# A nanobody against RimO, mutation by mutation

The starting design was a 112-residue nanobody set against RimO, a ribosomal protein S12 methylthiotransferase from Pseudomonadota. Every structure here was computed, and each mutation's effect was judged by comparing modelled interfaces, with nothing measured experimentally.

Target: MKRPAHSENTLERLKLWREKCPDLVIRSTFVVGFPGETEEDFQMLLEWLKEAQLDRVGCFTYSPVEGATANDLPDHVAEEIKQDRYERFMQVQQEISAAKLQKRIGQTMTVLVDDLEEEFPVAVARSYADAPEIDGNVFVEDIDKSQIKAGDLLEVEITDADEYDLYAKLIRIKSA

Starting nanobody: EVQLVESGGGLVQAGGSLRLSCVASGIIFFFLALAWYRQPPGNERDWVATIYGGRTYFADSVKGRFTVSRDNAKNTLYLQMNSLEPEDTATYYCWDFGDMIWGQGTLVTVSS

Folding the sequences together gives this model.
């Protein structure tokens, strides 16, 4: 089954938005295994996802709506197929995320310390305020744990990335 | 933050028509499964219609009278309600299956 032409219009809209705001963070959440979904429908979604390069993506398998009377949709998808599509979707997004995070290497950003690792000189942090959002953590390595605590703001330089997390070195502890 | 905002409700006489809109912010609609539900006074929310891709589905009580569509460029879901009956009186909500969120609702009152 072919997707409507509206999916191509959405890609053009994303392209225009990114030209005007290169740091734009785009978020979307998708349902896989929705009743009537075919493998062709799902493959078209995966190809679109590869082109769209979304920044924050959630994915759920279809479930009935809680707190409402049941809707009577035909052509339910088997649970095994729902799980397979979820995993395939997340694999594609993992690859997209890895490529996007690689582009962050060399950049500076502000992070908020969540915790310190017990056995290593590493702070576990997240992006803060105007810093670009990521799904994972920023691990700030080679820190002096006597000078840093949860709740501190750090300026860091990104030194490496994996699929969801960034690794960084400390530039300075910011005034709170 | 993802938000859904319904509009277009109001008072209409039986046999009349209304068009409801649900505008989303903070998300991109395409490939999303979206629905209209309604909650009659003193009752539970009832399913009205669903749109996913090019497919539409309707509750038996509204089939042939209501149509659903969306404009992905405007992030807007529509419900066209024709041949309205007093039993269609309800607060109408849109629902996004992906983010599992409801809109605030828009009241439709159909008088005899």
């Amino acid at each position: 089954m072919k997707r409507p032409a509206h999916s191509e219009n959405t890609l053009e809209r994303l392209k225009l938005w990114r030209e005007k705001c290169p740091d734009l963070v785009i978020r979307s959440t998708f349902v896989v295994g929705f009743p009537g979904e075919t493998e062709e429908d799902f493959q078209m979604l995966l190809e679109w996802l590869k082109e769209a390069q979304l920044d924050r993506v959630g994915c759920f398998t279809y479930s009935p709506v809680e707190g409402a009377t049941a809707n009577d949709l035909p052509d339910h998808v088997a649970e095994e197929i729902k799980q397979d599509r979820y995993e395939r979707f997340m694999q594609v997004q993992q690859e997209i995320s890895a490529a996007k995070l690689q582009k962050r290497i060399g950049q500076t950003m502000t992070v908020l310390v969540d915790d310190l690792e017990e056995e290593f000189p590493v702070a576990v942090a997240r992006s803060y305020a105007d810093a670009p959002e990521i799904d994972g953590n920023v691990f700030v390595e080679d820190i002096d744990k006597s000078q840093i605590k949860a709740g501190d703001l750090l300026e860091v330089e990104i030194t490496d990335a994996d699929e969801y997390d960034l690794y960084a070195k400390l530039i300075r502890i910011k005034s709170a | 933050e993802v938000q859904l905002v319904e509009s277009g409700g109001g008072l209409v006489q039986a046999g009349g028509s209304l068009r409801l809109s649900c505008v989303a912010s903070g998300i991109i609609f395409f490939f999303l499964a979206l629905a209209w539900y309604r909650q009659p006074p003193g009752n539970e929310r009832d399913w009205v219609a669903t749109i996913y891709g090019g497919r539409t589905y309707f509750a038996d009580s509204v089939k042939g009278r209501f149509t659903v569509s969306r404009d992905n460029a405007k992030n807007t879901l529509y419900l066209q309600m024709n041949s309205l009956e007093p039993e269609d009186t309800a607060t109408y909500y849109c629902w996004d299956f992906g983010d599992m969120i409801w809109g605030q609702g828009t009241l439709v009152t159909v008088s005899s």

Numbering runs sequentially along each chain, without an antibody scheme. CDR1 laid Ile28, Phe30 and Phe31 against a largely hydrophobic surface that included the target's Leu14, Phe30, Leu45 and Trp48. The binder's Ala33, Thr50, Tyr52 and Phe97 gathered around target Phe34. At the edges, Arg55 of CDR2 formed a salt bridge with target Asp41, and the framework reached the target's Arg13 and Thr69.

## Around the target's Phe34

The first variant was A33P, at a CDR1 alanine that rested on target Phe34. It was predicted to bind better than the starting design. Proline kept that contact and added target Val31, although the binder's Tyr37 lost its packing. The ring probably filled more of this nonpolar space while stiffening the loop. A33P became the current lead.

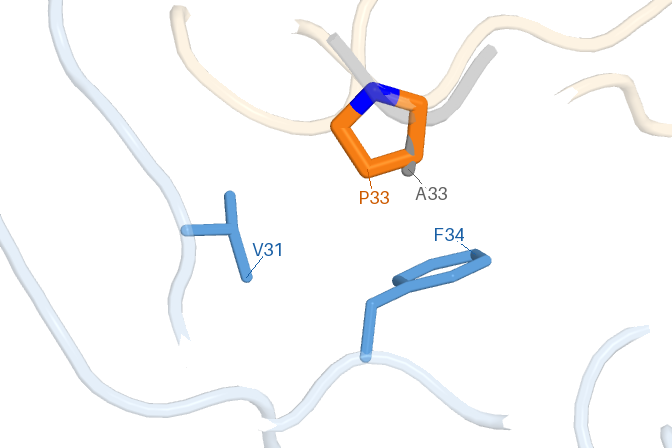
A33P beside target Val31 and Phe34, with the old side chain gray, the new one orange and target residues blue. Each close-up shows one of several predicted models, with close polar atoms joined by dashes; the text goes by what most predictions agree on, which may be fewer bonds.

Y52F removed the hydroxyl from a CDR2 tyrosine that lay against target Phe34 and Glu37 and hydrogen-bonded to the latter. Predicted binding was essentially unchanged, so the lead stood. Phenylalanine still packed on both residues, suggesting that the ring mattered more than the hydrogen bond.

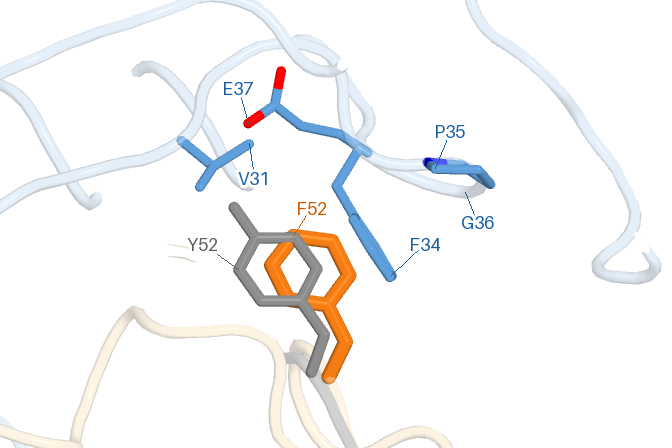
Y52F with target Val31, Phe34 and Glu37.

## CDR1 and its partners in the other loops

In the current lead, Ile28 nestled against target Trp17 and Ile26. With I28R, modelled binding came out weaker. Arginine found no stable partner and the nanobody shifted, probably because a charged side chain suited this greasy patch poorly.

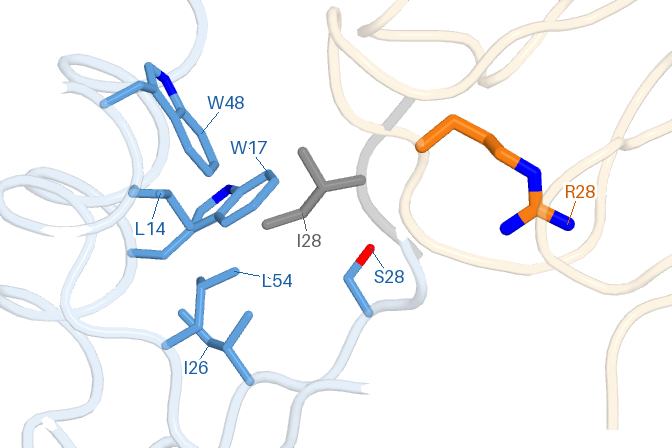
I28R with target Trp17, Ile26 and Trp48.

L32I/F97V changed a CDR1 leucine touching target Phe30 and a CDR3 phenylalanine touching target Phe34. The pair was predicted to be detrimental. Ile32 only grazed target Ser28 and Thr29, and Val97 hardly reached target Val31. Both contacts with aromatic rings were gone, and either loss could have been responsible.

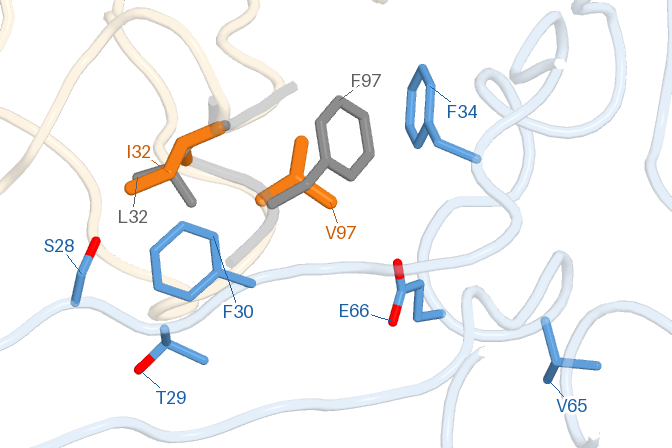
L32I and F97V with target Ser28, Thr29, Phe30 and Phe34.

G26F put a ring on a CDR1 glycine that just brushed target Arg27. Given this mutation, the binder was expected to bind no differently, and the lead was retained. The new ring lay on target Trp17, but the binder's Ile28 lost its contact there, so one interaction may simply have replaced another.

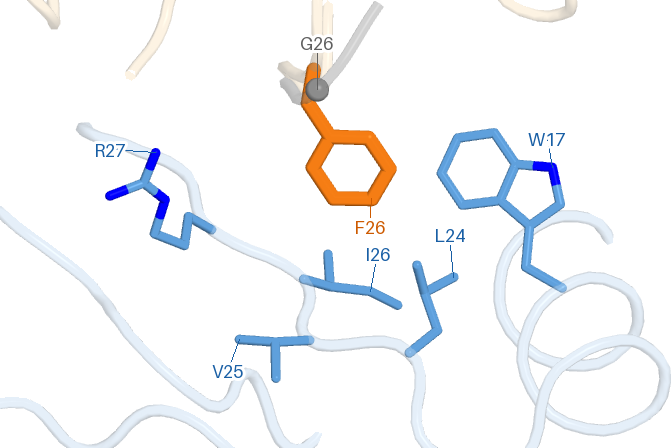
G26F with target Trp17 and Arg27.

R55F/F97Y replaced the CDR2 arginine that bonded to target Asp41 and the Gly36 backbone, and added a hydroxyl to the ring beside target Phe34. Predicted binding deteriorated sharply. The nanobody moved, leaving Phe55 against target Arg3 and Tyr97 against target Phe34 and Phe60. Losing the polar anchor is a plausible cause, though neither mutation was tested alone.

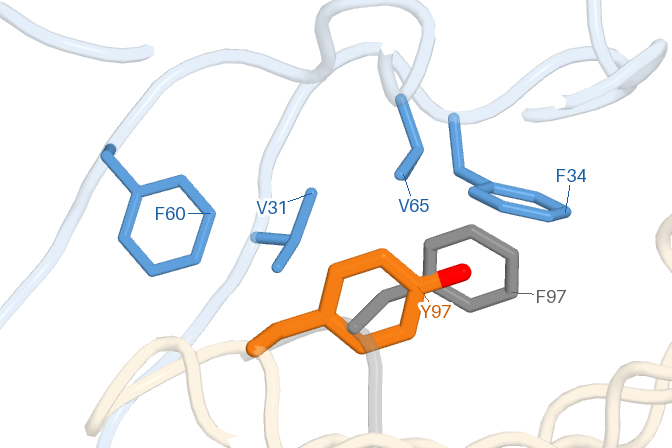
F97Y with target Val31, Phe34 and Phe60.

F31I/Y52E altered two binder aromatics: Phe31, seated among target Phe30, Met44, Leu45 and Trp48, and Tyr52, beside target Phe34 and Glu37. Computed binding came out far weaker, and no reliable pose emerged. Without contacts to inspect, one can only suspect that isoleucine underfilled the pocket or that target Glu37 repelled the new glutamate.

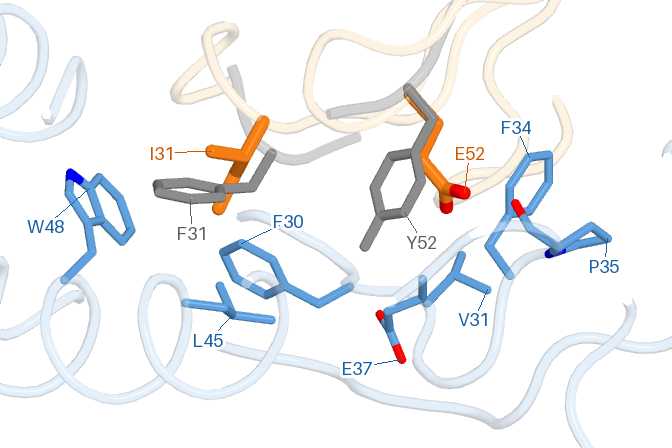
F31I and Y52E overlaid on the lead's pose, with target Phe30, Phe34, Glu37 and Trp48.

I28P/P33Y/F97Y changed the isoleucine on target Trp17 and Ile26, the proline on target Val31 and Phe34, and the phenylalanine on target Phe34. The combination was predicted to be severely detrimental, and the nanobody could not be placed with confidence. Tyrosine may have been too large for position 33, but moving a proline could also have reshaped CDR1.

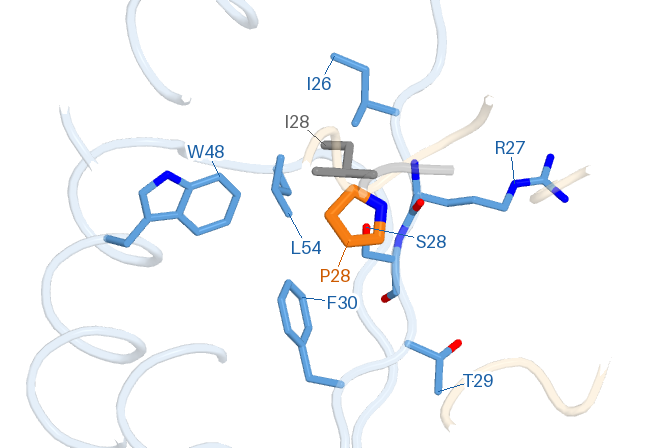
I28P overlaid on the lead's pose, with target Ile26, Phe30 and Trp48.

P33K/F97L again changed both of those binder contacts with target Phe34. With these mutations, the nanobody was expected to bind far worse. It had no convincing placement, so any explanation is tentative: lysine would have brought a charge into a nonpolar cluster just as leucine removed a ring from it.

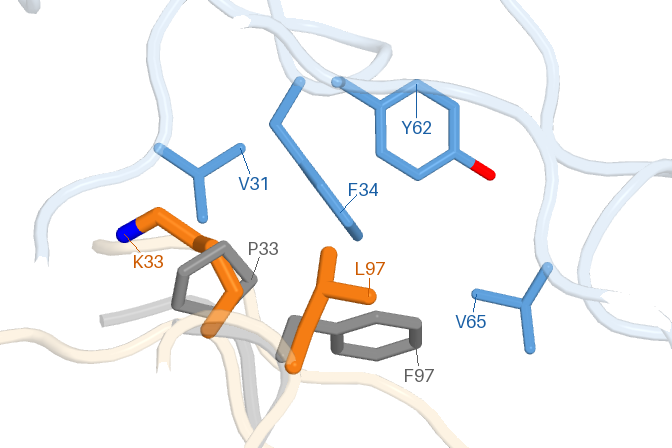
P33K and F97L overlaid on the lead's pose, with target Val31 and Phe34.

## The target's central strand and the helix at Asp41

G53L/G98N gave side chains to two glycines, one in CDR2 with no lasting contact and one in CDR3 that skimmed target Thr29, Val31 and Phe60. Predicted binding improved. Leu53 settled against target Asp41 and Met44, while Asn98 hydrogen-bonded to the backbone of target Thr29 and Val31 and packed on target Phe30 and Val31. Leucine suits a methionine surface, and an amide can pair with a strand's backbone, so either or both may have helped. This variant, still carrying A33P, became the current lead.

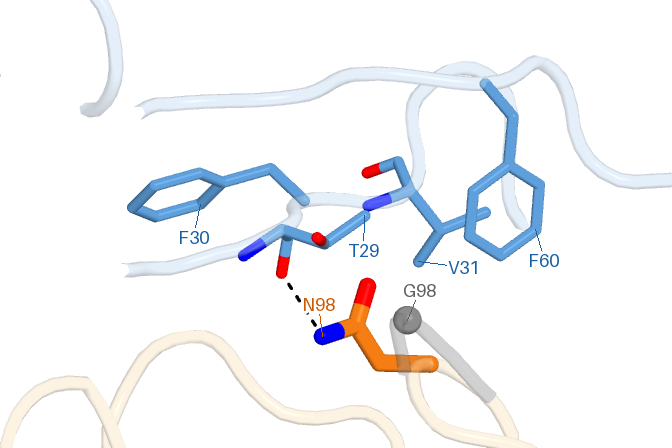
G98N with target Thr29, Phe30, Val31 and Phe60.

R55K exchanged the arginine engaging target Gly36 and Asp41 for another basic residue. Modelled binding came out about equal to the lead's, and arginine stayed. Lysine reproduced both the backbone hydrogen bond and the salt bridge, suggesting that a long, positive side chain was sufficient.

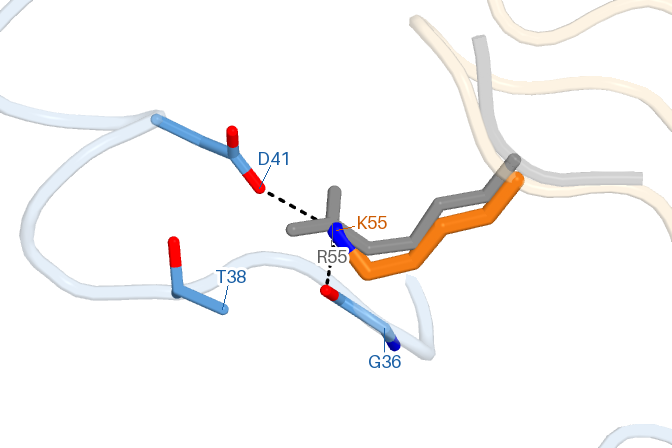
R55K with target Gly36, Thr38 and Asp41.

I28Q/F31I/L53N changed three hydrophobic binder residues. Ile28 now touched target Ser28, Phe30 and Trp48; Phe31 touched target Phe30, Leu45 and Trp48; and Leu53 lay on target Asp41 and Met44. The set was predicted to be detrimental. Gln28 held no consistent contact, Ile31 scarcely reached target Leu45, and Asn53 hydrogen-bonded to target Asp41. That bond apparently could not repay the lost packing.

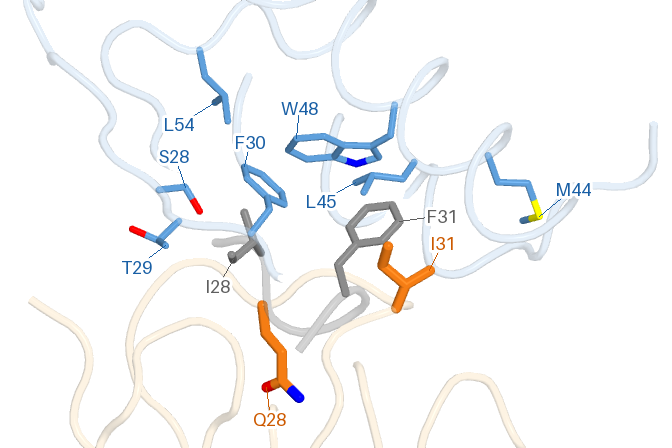
I28Q and F31I with target Phe30, Leu45 and Trp48.

## The rim of the interface

L53W/Y57K/N98K replaced the leucine on target Asp41 and Met44, the asparagine bonded to the target's strand, and a CDR2 tyrosine that lay on target Leu73 and Pro74 and hydrogen-bonded to Asp75. So altered, the binder was expected to bind worse. In a shifted pose, Trp53 met target Leu45, Lys57 formed a salt bridge with target Asp75, and Lys98 rested on target Thr29. The lost backbone bonds and tyrosine packing may have outweighed the new charge pair.

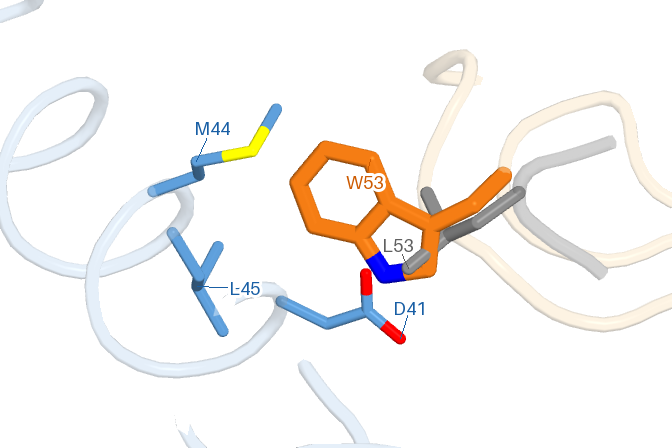
L53W with target Asp41, Met44 and Leu45.

I27R/I28P/Y57R changed Ile27, which contacted target Leu14, Trp17 and Ile26, together with Ile28 on the target's Phe30 and Trp48 patch and Tyr57 on its Leu73 loop. Predicted binding declined. The nanobody shifted again, with Arg27 only brushing target Thr29, Pro28 on target Trp17, and Arg57 paired with target Asp75. Once more a salt bridge at position 57 failed to rescue a variant that had given up packing.

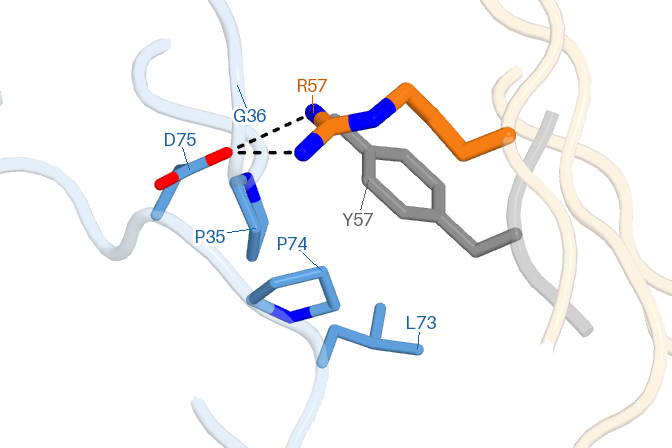
Y57R with target Leu73, Pro74 and Asp75.

I27T/D99R/M100R replaced that same Ile27 and two CDR3 residues: Asp99, which had no regular partner, and Met100, which grazed target Val65. Computed binding came out stronger, making this the current lead. Arg100 packed on target Phe60 and formed a salt bridge with target Glu66, while Thr27 and Arg99 made no persistent contact. Arg100 is the most visible explanation, since its long stem and charged tip both found partners, but no variant isolated it.

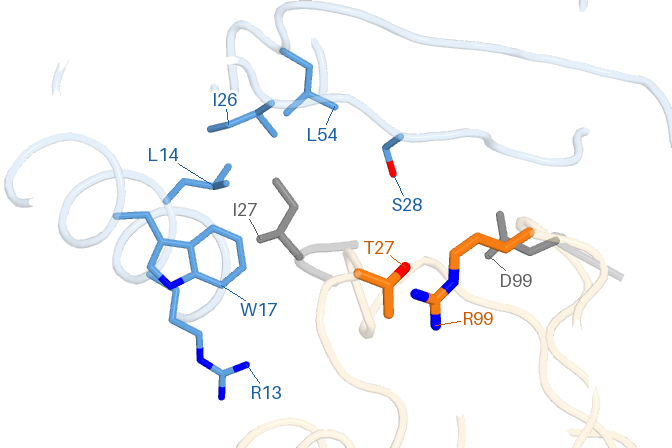
I27T and D99R with target Leu14, Trp17 and Ile26.

Y57H put a smaller ring in place of the tyrosine touching target Leu73, Pro74 and Asp75. The mutation was predicted to be neutral and was not carried forward. Histidine kept the packing on target Leu73 and Pro74 without the hydrogen bond to Asp75, which therefore seemed dispensable.

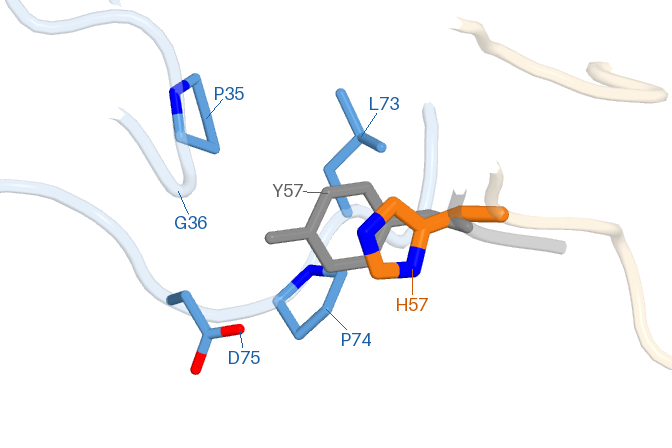
Y57H with target Leu73, Pro74 and Asp75.

## What RimO wants from a binder

The best design overall was I27T/A33P/G53L/G98N/D99R/M100R. It was predicted to bind far better than the starting nanobody, although confidence in its modelled interface was only moderate.

Final nanobody: EVQLVESGGGLVQAGGSLRLSCVASGTIFFFLPLAWYRQPPGNERDWVATIYLGRTYFADSVKGRFTVSRDNAKNTLYLQMNSLEPEDTATYYCWDFNRRIWGQGTLVTVSS

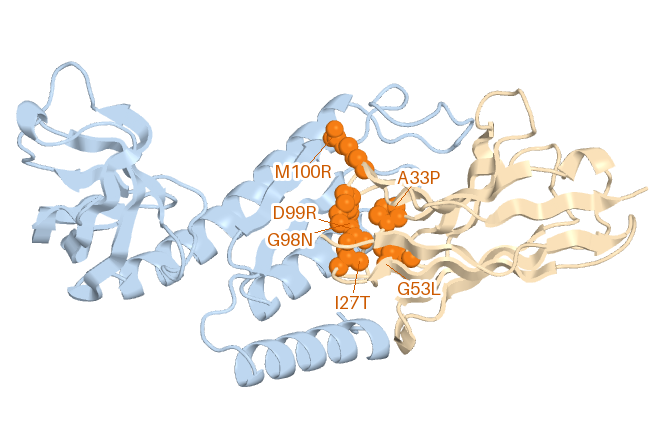
The final complex, with the target pale blue, the binder pale orange and side chains that differ from the start shown as orange spheres.

The predictions favored a hydrophobic center. The binder's Ile28 and Phe31 covered target Phe30 and Trp48, while compact Pro33 and the rings of Tyr52 and Phe97 surrounded target Phe34. Around that center they favored leucine at 53 against target Met44, asparagine at 98 along the target's strand, and arginine at 100 near target Glu66, though these arrived in combinations. Position 55 accepted arginine or lysine opposite target Asp41. At binder positions 52 and 57, ring packing appeared more important than hydrogen bonding.

The clearest thing to avoid was arginine at binder position 28. With less certainty, because the mutations came in groups, the predictions also disfavored shrinking the binder's Phe31 or Phe97, placing bulk or charge at 33, putting an acid at 52, removing the positive charge at 55, and trading established packing for a new polar contact.